Replacements in a nanobody against the anti-sigma F factor antagonist

The target is the anti-sigma F factor antagonist from Eubacteriales: MKIECKKINRTLLVKLYGEIDHHYTEDIRDKIDREFNKQGCNNIILDFEDVGFMDSSGIGMIIGRYKIAQEKGGKACAFGLKDNAKRIFDMSGLNKLIACFQTKEEAINSI

The starting nanobody, numbered sequentially along its chain: QVQLVESGGGLVQPGRSLRLSCAASGYTIEYAVMAWYRQAPGKQRELVASINLVDETEYADSVKGRFTISRDNGKNTVYLQMNSLKPEDTAVYYCNVVLRNYWGQGTQVTVSS

Co-folded model of the target and the binder:
Amino acid sequence: MKIECKKINRTLLVKLYGEIDHHYTEDIRDKIDREFNKQGCNNIILDFEDVGFMDSSGIGMIIGRYKIAQEKGGKACAFGLKDNAKRIFDMSGLNKLIACFQTKEEAINSI
Amino acid sequence: QVQLVESGGGLVQPGRSLRLSCAASGYTIEYAVMAWYRQAPGKQRELVASINLVDETEYADSVKGRFTISRDNGKNTVYLQMNSLKPEDTAVYYCNVVLRNYWGQGTQVTVSS
């Protein structure tokens, strides 16, 4: 499984794994959207602790989830980015849309 | 299948302008980091310009103020507007999808009297 979802109040916590690329992007998107709507969430927190790479397909999927949270009046943020994944996140410009924190606790407290 | 097709190159006199295009197929560029590189004869390929998903741009020092990278997501195309061309801009120009390392075949730009 490349993805795990967990509800915390009105926030969907999404843990991602490995390489977030075009092979898995549609499945990841579909699962996040189903859980977000089914659980009645407004906010999304993305856990990148086990993510080593992402491409433009994965970045687009993440932006789509940011926009969905925004449409519900909520926020999206991330935590646990390190090494190559952090470099990609920052170089792509995703860090200008989605706040990133070092720890899960910081991300939860920011919402 | 991802394809990047550059066009718009040619022979021009110093001080003139060209606009290069890079049409992508099989890949949506909207959230990509897209770049233009160039390679002159006997030299290594060098970054010219890049653009990210929020339209933040970076340029090589040698082209700042003269070149502008842009994109049209509706046409899935990236552009390089090259103004005030100099002989040292002579090179093959390549379009690149940075994170996937996809390359076009290149388009020749020659600036000479």

Every structure and effect on binding described here was computed, not measured.

Step 1 paired the binder replacements T28→Y in CDR1 and L53→K in CDR2. T28 had only grazed the target's S56, while L53 lay against its I63, S92 and G93 and shared a backbone hydrogen bond with S92. The prediction was strongly unfavorable, so the starting design remained the baseline. No reliable binding arrangement emerged. Putting a charge on a largely nonpolar patch may have been costly, though the tyrosine could also have contributed.

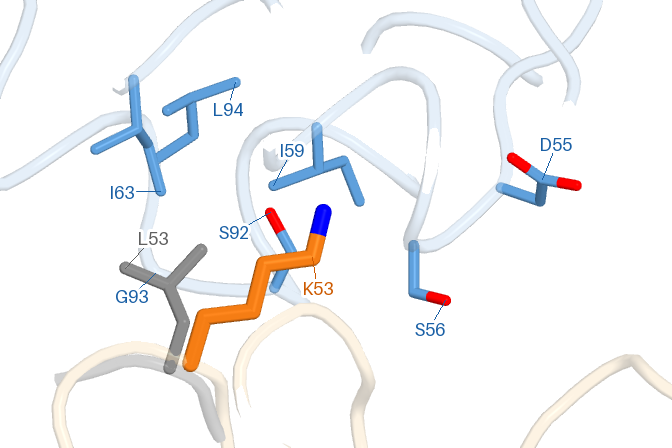
L53→K laid onto the earlier design's pose near target I63, S92 and G93, with the old side chain gray, the new one orange and target residues blue. In every panel, a dashed line is a polar contact in that particular model; the text goes by what most predictions agree on, which may be fewer bonds.

Step 2 was R100→D in CDR3. The arginine had formed a salt bridge with the target's D55 and a hydrogen bond with its H22. When this was modeled, the complex was greatly stabilized, and the variant became the baseline. D100 hydrogen-bonded to both the side chain and backbone of target S56, and binder Y31 gained a hydrogen bond to target K67. S56 sits at the start of a helix, where exposed backbone NH groups welcome a carboxylate. That probably outweighed having the like charge of D55 close by.

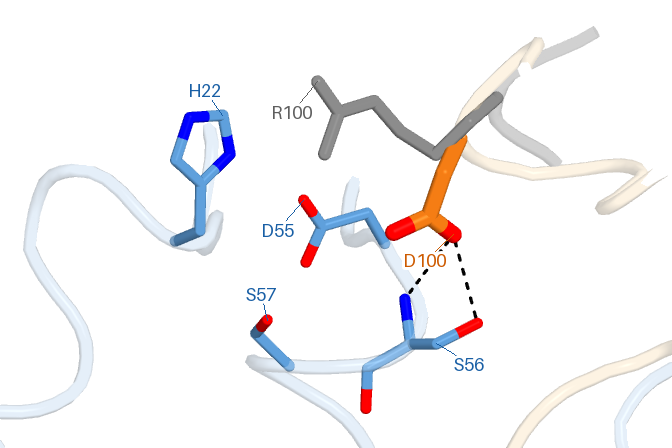
R100→D with target H22, D55, S56 and S57.

Step 3 combined Y27→D and L53→Y. Y27 had hydrogen-bonded to target S56, and L53 now touched target I63, S92, G93 and L94. The pair gave a predicted gain in affinity, and both were carried forward. D27 made no lasting contact, and binder Y31 lost its bond to K67. Y53 kept the backbone bond to S92 and spanned target I63 and L97. A ring may cover those nonpolar residues better, but neither replacement was tested alone.

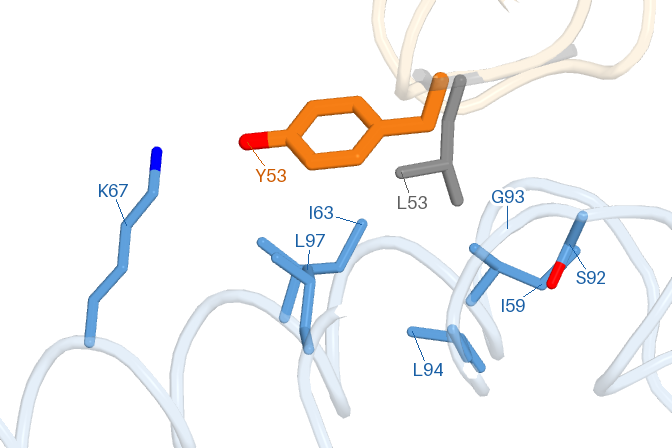
L53→Y with target I63, K67, S92 and L97.

Step 4 tried V54→I in CDR2, where valine had only brushed the target's G93, K96 and L97. The binder was predicted to be essentially unchanged, and valine stayed. Isoleucine rested more fully on those residues, but binder Y53 lost its backbone bond to S92 and binder E56 its packing on K96. The gains and losses may have canceled.

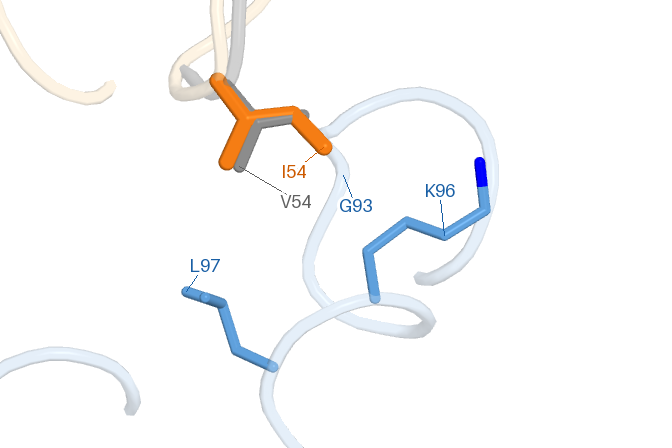
V54→I with target G93, K96 and L97.

Step 5 made V33→D and Y53→W. V33, in CDR1, had sat against target M91 and S92, and Y53 against I63 and L97. By the model's reckoning, this was a far weaker binder than the baseline, and it was dropped. The complex could not be placed with confidence. Burying a carboxylate against methionine and crowding in a larger ring are both plausible causes.

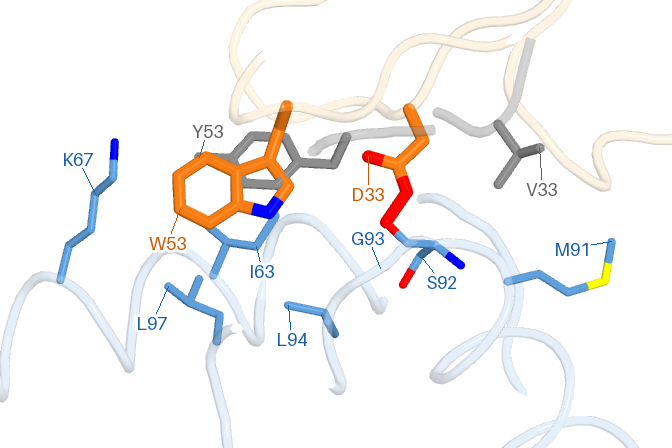
Y53→W and V33→D with target I63, M91, S92 and L97.

Step 6 was Y53→F, which removed the hydroxyl from the ring lying on target I63 and L97. It had no appreciable predicted effect, and tyrosine was retained. Phenylalanine kept those contacts and added target S92, G93 and L94, although the backbone hydrogen bond disappeared. Nonpolar coverage seemed to matter more here than the hydroxyl.

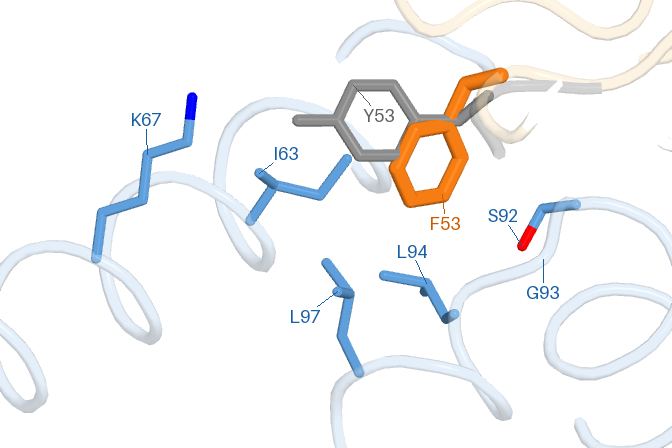
Y53→F with target I63, S92, G93, L94 and L97.

Step 7 changed neighbors in CDR3, L99→I and D100→E. L99 had touched target I88, while D100 lay against D55 and hydrogen-bonded to S56. The modeled complex was stabilized, and this became the baseline. I99 reached the target's F53 and D55 as well as I88, and E100 preserved the bonds to S56 while remaining near D55. Isoleucine's branching may have fitted this spot better, though the longer acid could share the credit.

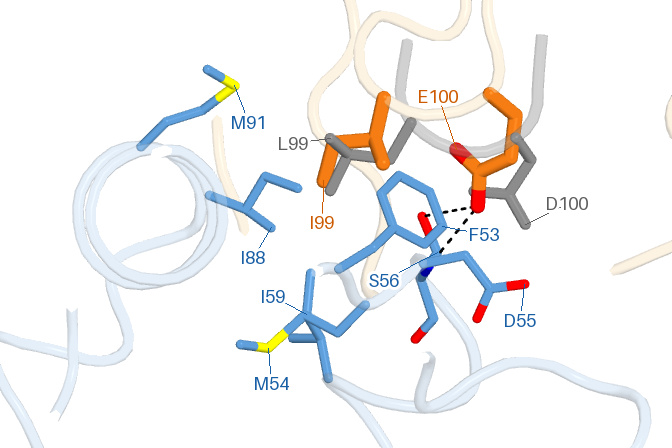
L99→I and D100→E with target F53, D55, S56 and I88.

Step 8 tested V54→D. The valine in this baseline rested on target G93 and L97. The result was a large computed loss in affinity, so valine stayed. Aspartate found no stable partner, even with target K96 nearby. Binder Y53 also shifted toward S92 and G93, losing L97 and its backbone bond. Since isoleucine had been tolerated, this position probably needed a nonpolar side chain beside L97.

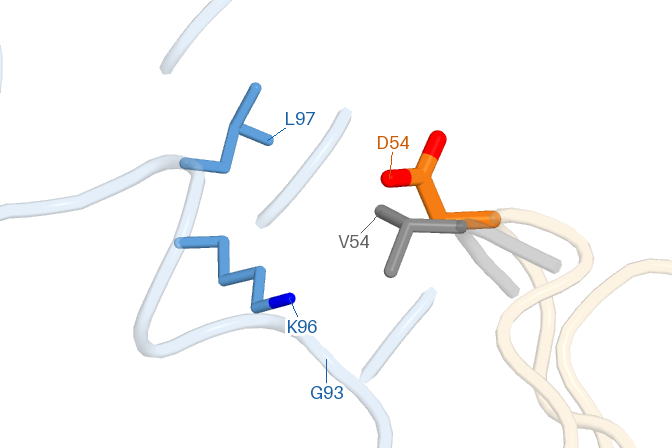
V54→D with target G93, K96 and L97.

Step 9 joined V33→L with E56→K. V33 had contacted target M91 and S92, and the binder's E56, in CDR2, had a salt bridge to target K96. The pair was predicted to make a poorer binder and was set aside. L33 touched only M91, and K56 no longer engaged the target. Reversing the charge opposite a lysine is an obvious suspect, but leucine's different shape may also have hurt.

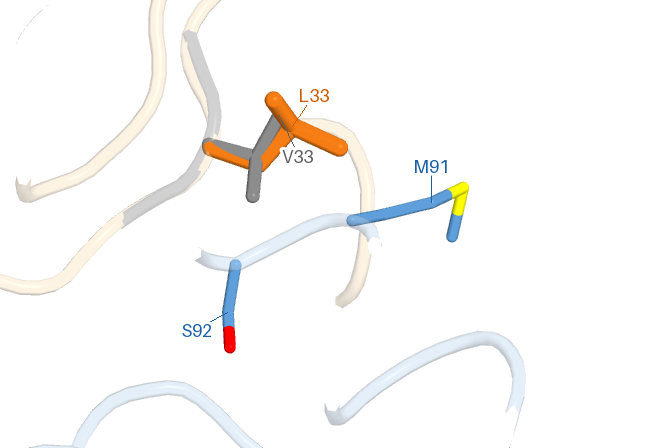
V33→L with target M91 and S92.

Step 10 introduced Y53→K and E100→T. Besides its contacts with target I63, L97 and S92, Y53 now hydrogen-bonded to K67, while E100 held on to S56. The model judged this variant much weaker than the baseline, which stood. It gave no trustworthy complex. Lysine would bring positive charge to a nonpolar patch near K67, and threonine would remove the carboxylate at the helix start, so either could explain it.

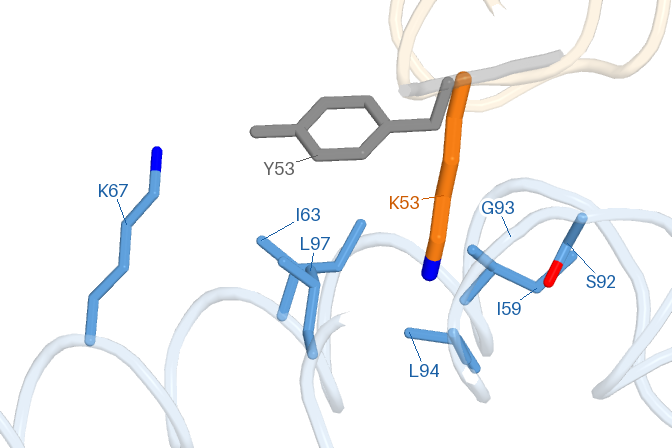
Y53→K laid onto the earlier design's pose near target I63, K67 and L97.

Step 11 was Y31→F in CDR1, where tyrosine lay over the target's G60 and I63. The predicted effect was negligible, and the baseline kept tyrosine. Phenylalanine made the same contacts. Glycine leaves an open patch on a helix that a flat ring can cover, and the hydroxyl apparently added little.

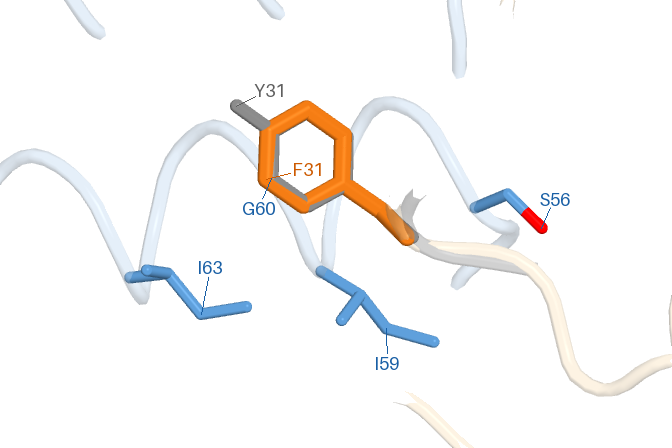
Y31→F with target G60 and I63.

Step 12 combined Y31→N and N52→D. Y31 had covered target G60 and I63. N52, in CDR2, had touched target S92 and hydrogen-bonded to the backbone of M91. In the model the complex was severely destabilized, and neither replacement was kept. No dependable binding mode was found. Asparagine can donate a hydrogen bond to a backbone carbonyl and aspartate normally cannot, so that loss may have compounded the removal of the ring.

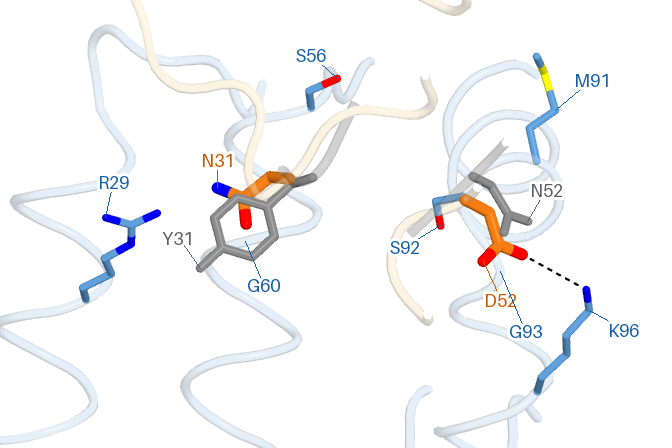
Y31→N and N52→D with target G60, M91 and S92.

Step 13 replaced the tyrosines flanking target I63, through Y31→I and Y53→H. Y31 had also touched G60, and Y53 had reached L97, K67 and S92. Predicted affinity fell sharply, leaving the baseline in place. I31 contacted only target S56, and H53 only I63. Isoleucine lacks a flat face and histidine is smaller and more polar than tyrosine, so both probably covered this surface less well.

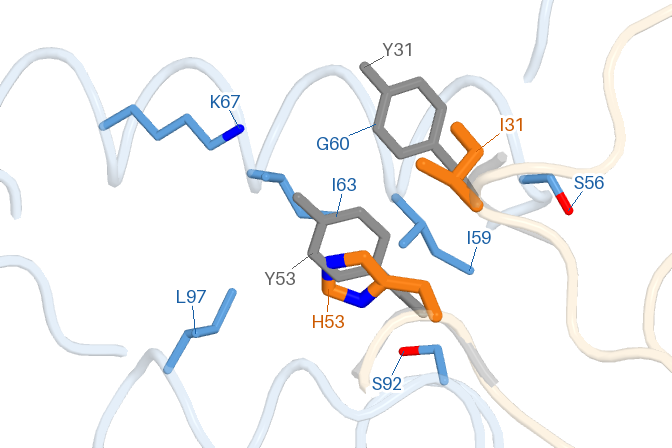
Y53→H and Y31→I with target S56, G60, I63 and L97.

Step 14 took Y31→N alone, again removing the ring from target G60 and I63. This was expected to leave a poorer binder, and it was not adopted. Asparagine still touched G60 but missed I63, supporting the idea that the ring's reach mattered. The drop was smaller than in step 12, suggesting that N52→D had done additional harm there.

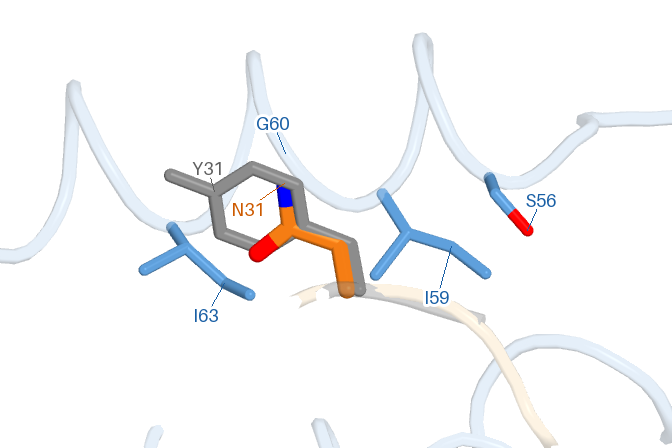
Y31→N with target G60 and I63.

Step 15 paired V33→T with N52→H. Both original residues had contacted target M91 and S92, with N52 bonding to the M91 backbone. By the calculation, the variant bound far more weakly than the baseline and was discarded. T33 only skimmed those residues, and H52 touched S92 without the hydrogen bond. Binder Y53 lost its backbone bond, and I99 traded target D55 for M91. Added polarity at 33 or bulk at 52 may have unsettled the fit.

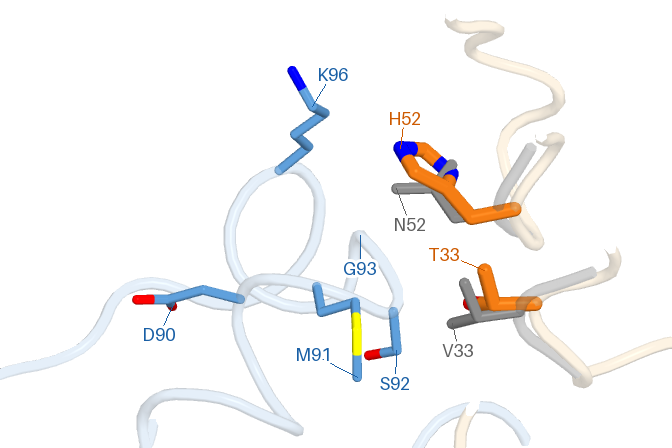
N52→H and V33→T with target M91 and S92.

Step 16 made Y31→R and N52→S, replacing the ring on target G60 and I63 and the amide bonded to M91. The pair was computed to be highly unfavorable, and the baseline held. Its placement on the target was too uncertain to read contacts from. Arginine is probably a poor match for that nonpolar patch, and serine may be too short to reach the M91 backbone.

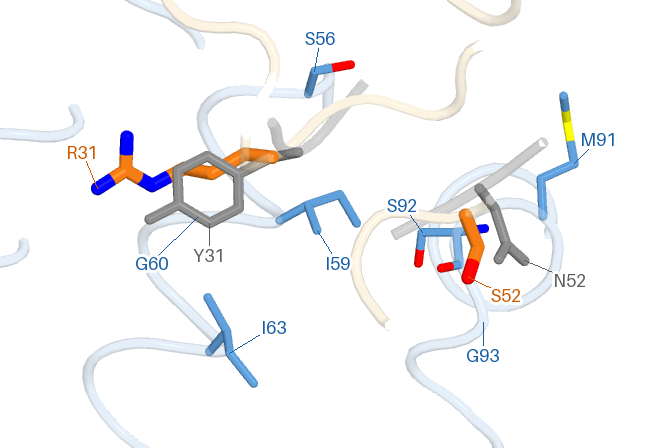
Y31→R and N52→S with target G60, I63, M91 and S92.

Step 17 was N52→K alone, at the residue that touched target S92 and bonded to the M91 backbone. Modeling showed a greatly destabilized complex, so asparagine stayed. Lysine lay against M91 and S92 but made no hydrogen bond there. Binder Y53 lost its backbone bond and I99 its contact with target D55. A long, charged donor apparently could not reproduce the compact amide's geometry.

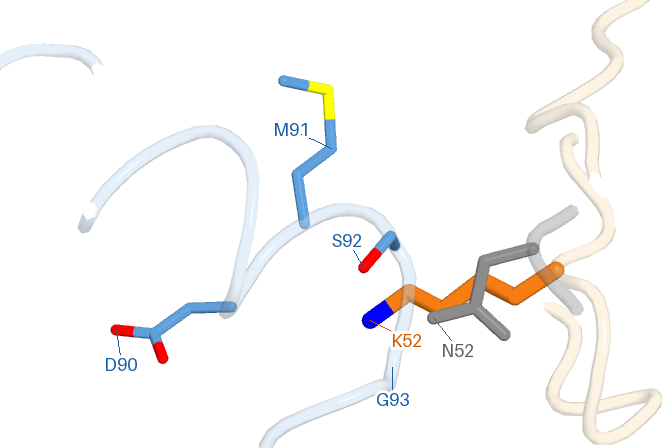
N52→K with target D90, M91, S92 and G93.

Step 18 combined E56→D and I99→F. Binder E56 had paired with target K96, and I99 had rested on the target's F53, D55 and I88. The variant showed a predicted loss in affinity and was not kept. D56 maintained the salt bridge, while F99 contacted target R87, I88 and M91, leaving F53 and D55. Binder Y31 gained target I59, but V54 lost L97 and Y53 its backbone bond. The ring may have been too bulky, although the shorter acid could also have shifted CDR2.

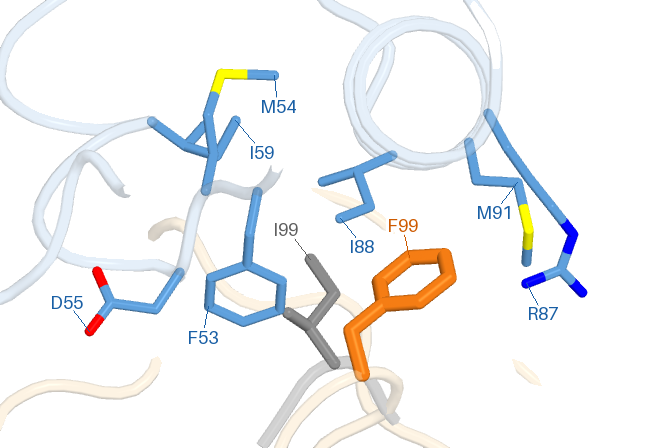
I99→F with target F53, D55, R87, I88 and M91.

Step 19 tried Y31→F with N52→S. Y31 had lain on target G60 and I63, and N52 had touched S92 and bonded to M91. The prediction was a poorer binder than the baseline, so both were dropped. F31 preserved the ring's contacts, while S52 touched S92 without the hydrogen bond. Because Y31→F alone had been neutral, the serine was the likely cause.

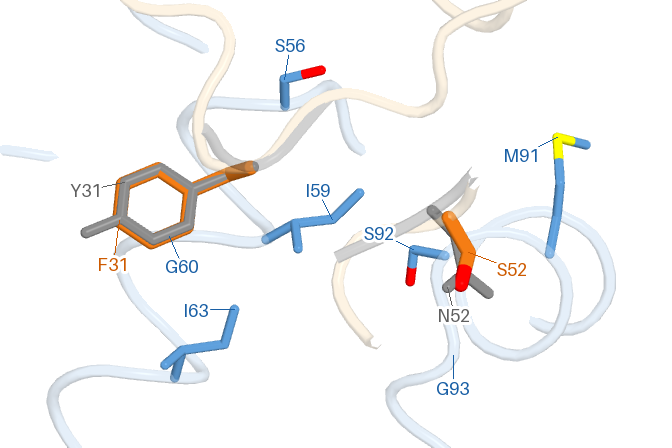
Y31→F and N52→S with target G60, I63, M91 and S92.

The best design was therefore the one from step 7, carrying Y27→D, L53→Y, L99→I and R100→E. It had a confidently modeled interface and was predicted to bind far better than the start.

Its sequence: QVQLVESGGGLVQPGRSLRLSCAASGDTIEYAVMAWYRQAPGKQRELVASINYVDETEYADSVKGRFTISRDNGKNTVYLQMNSLKPEDTAVYYCNVVIENYWGQGTQVTVSS

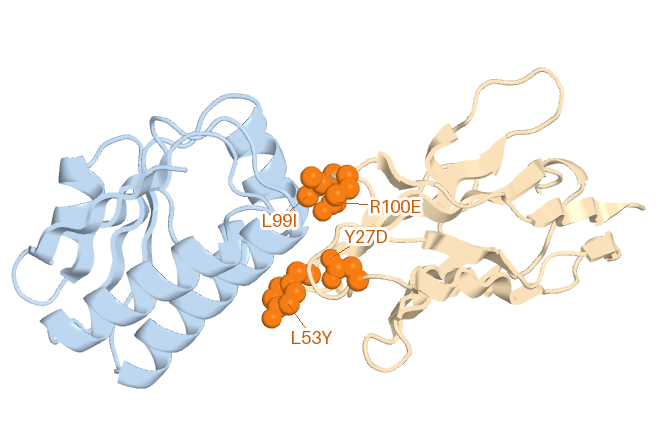
The whole final complex, with the target pale blue, the binder pale orange and side chains that differ from the start as orange spheres.

For this target, the predictions favor tyrosine or phenylalanine at binder positions 31 and 53, covering the target's G60, I63 and L97. They favor compact nonpolar side chains around those rings: valine at 33 against target M91 and S92, valine or isoleucine at 54 beside L97, and isoleucine at 99 against F53 and I88. The preferred polar groups are asparagine at 52, bonding to the target's M91 backbone, glutamate at 56 opposite K96, and an acid at 100 bonding to target S56, despite the neighboring D55.

The predictions argue against aspartate at 54, losing the ring at 31, replacing N52 and returning to arginine at 100. Charge at 33 or 53, lysine at 56 and a bulky ring at 99 also look best avoided, though that evidence came only from paired replacements.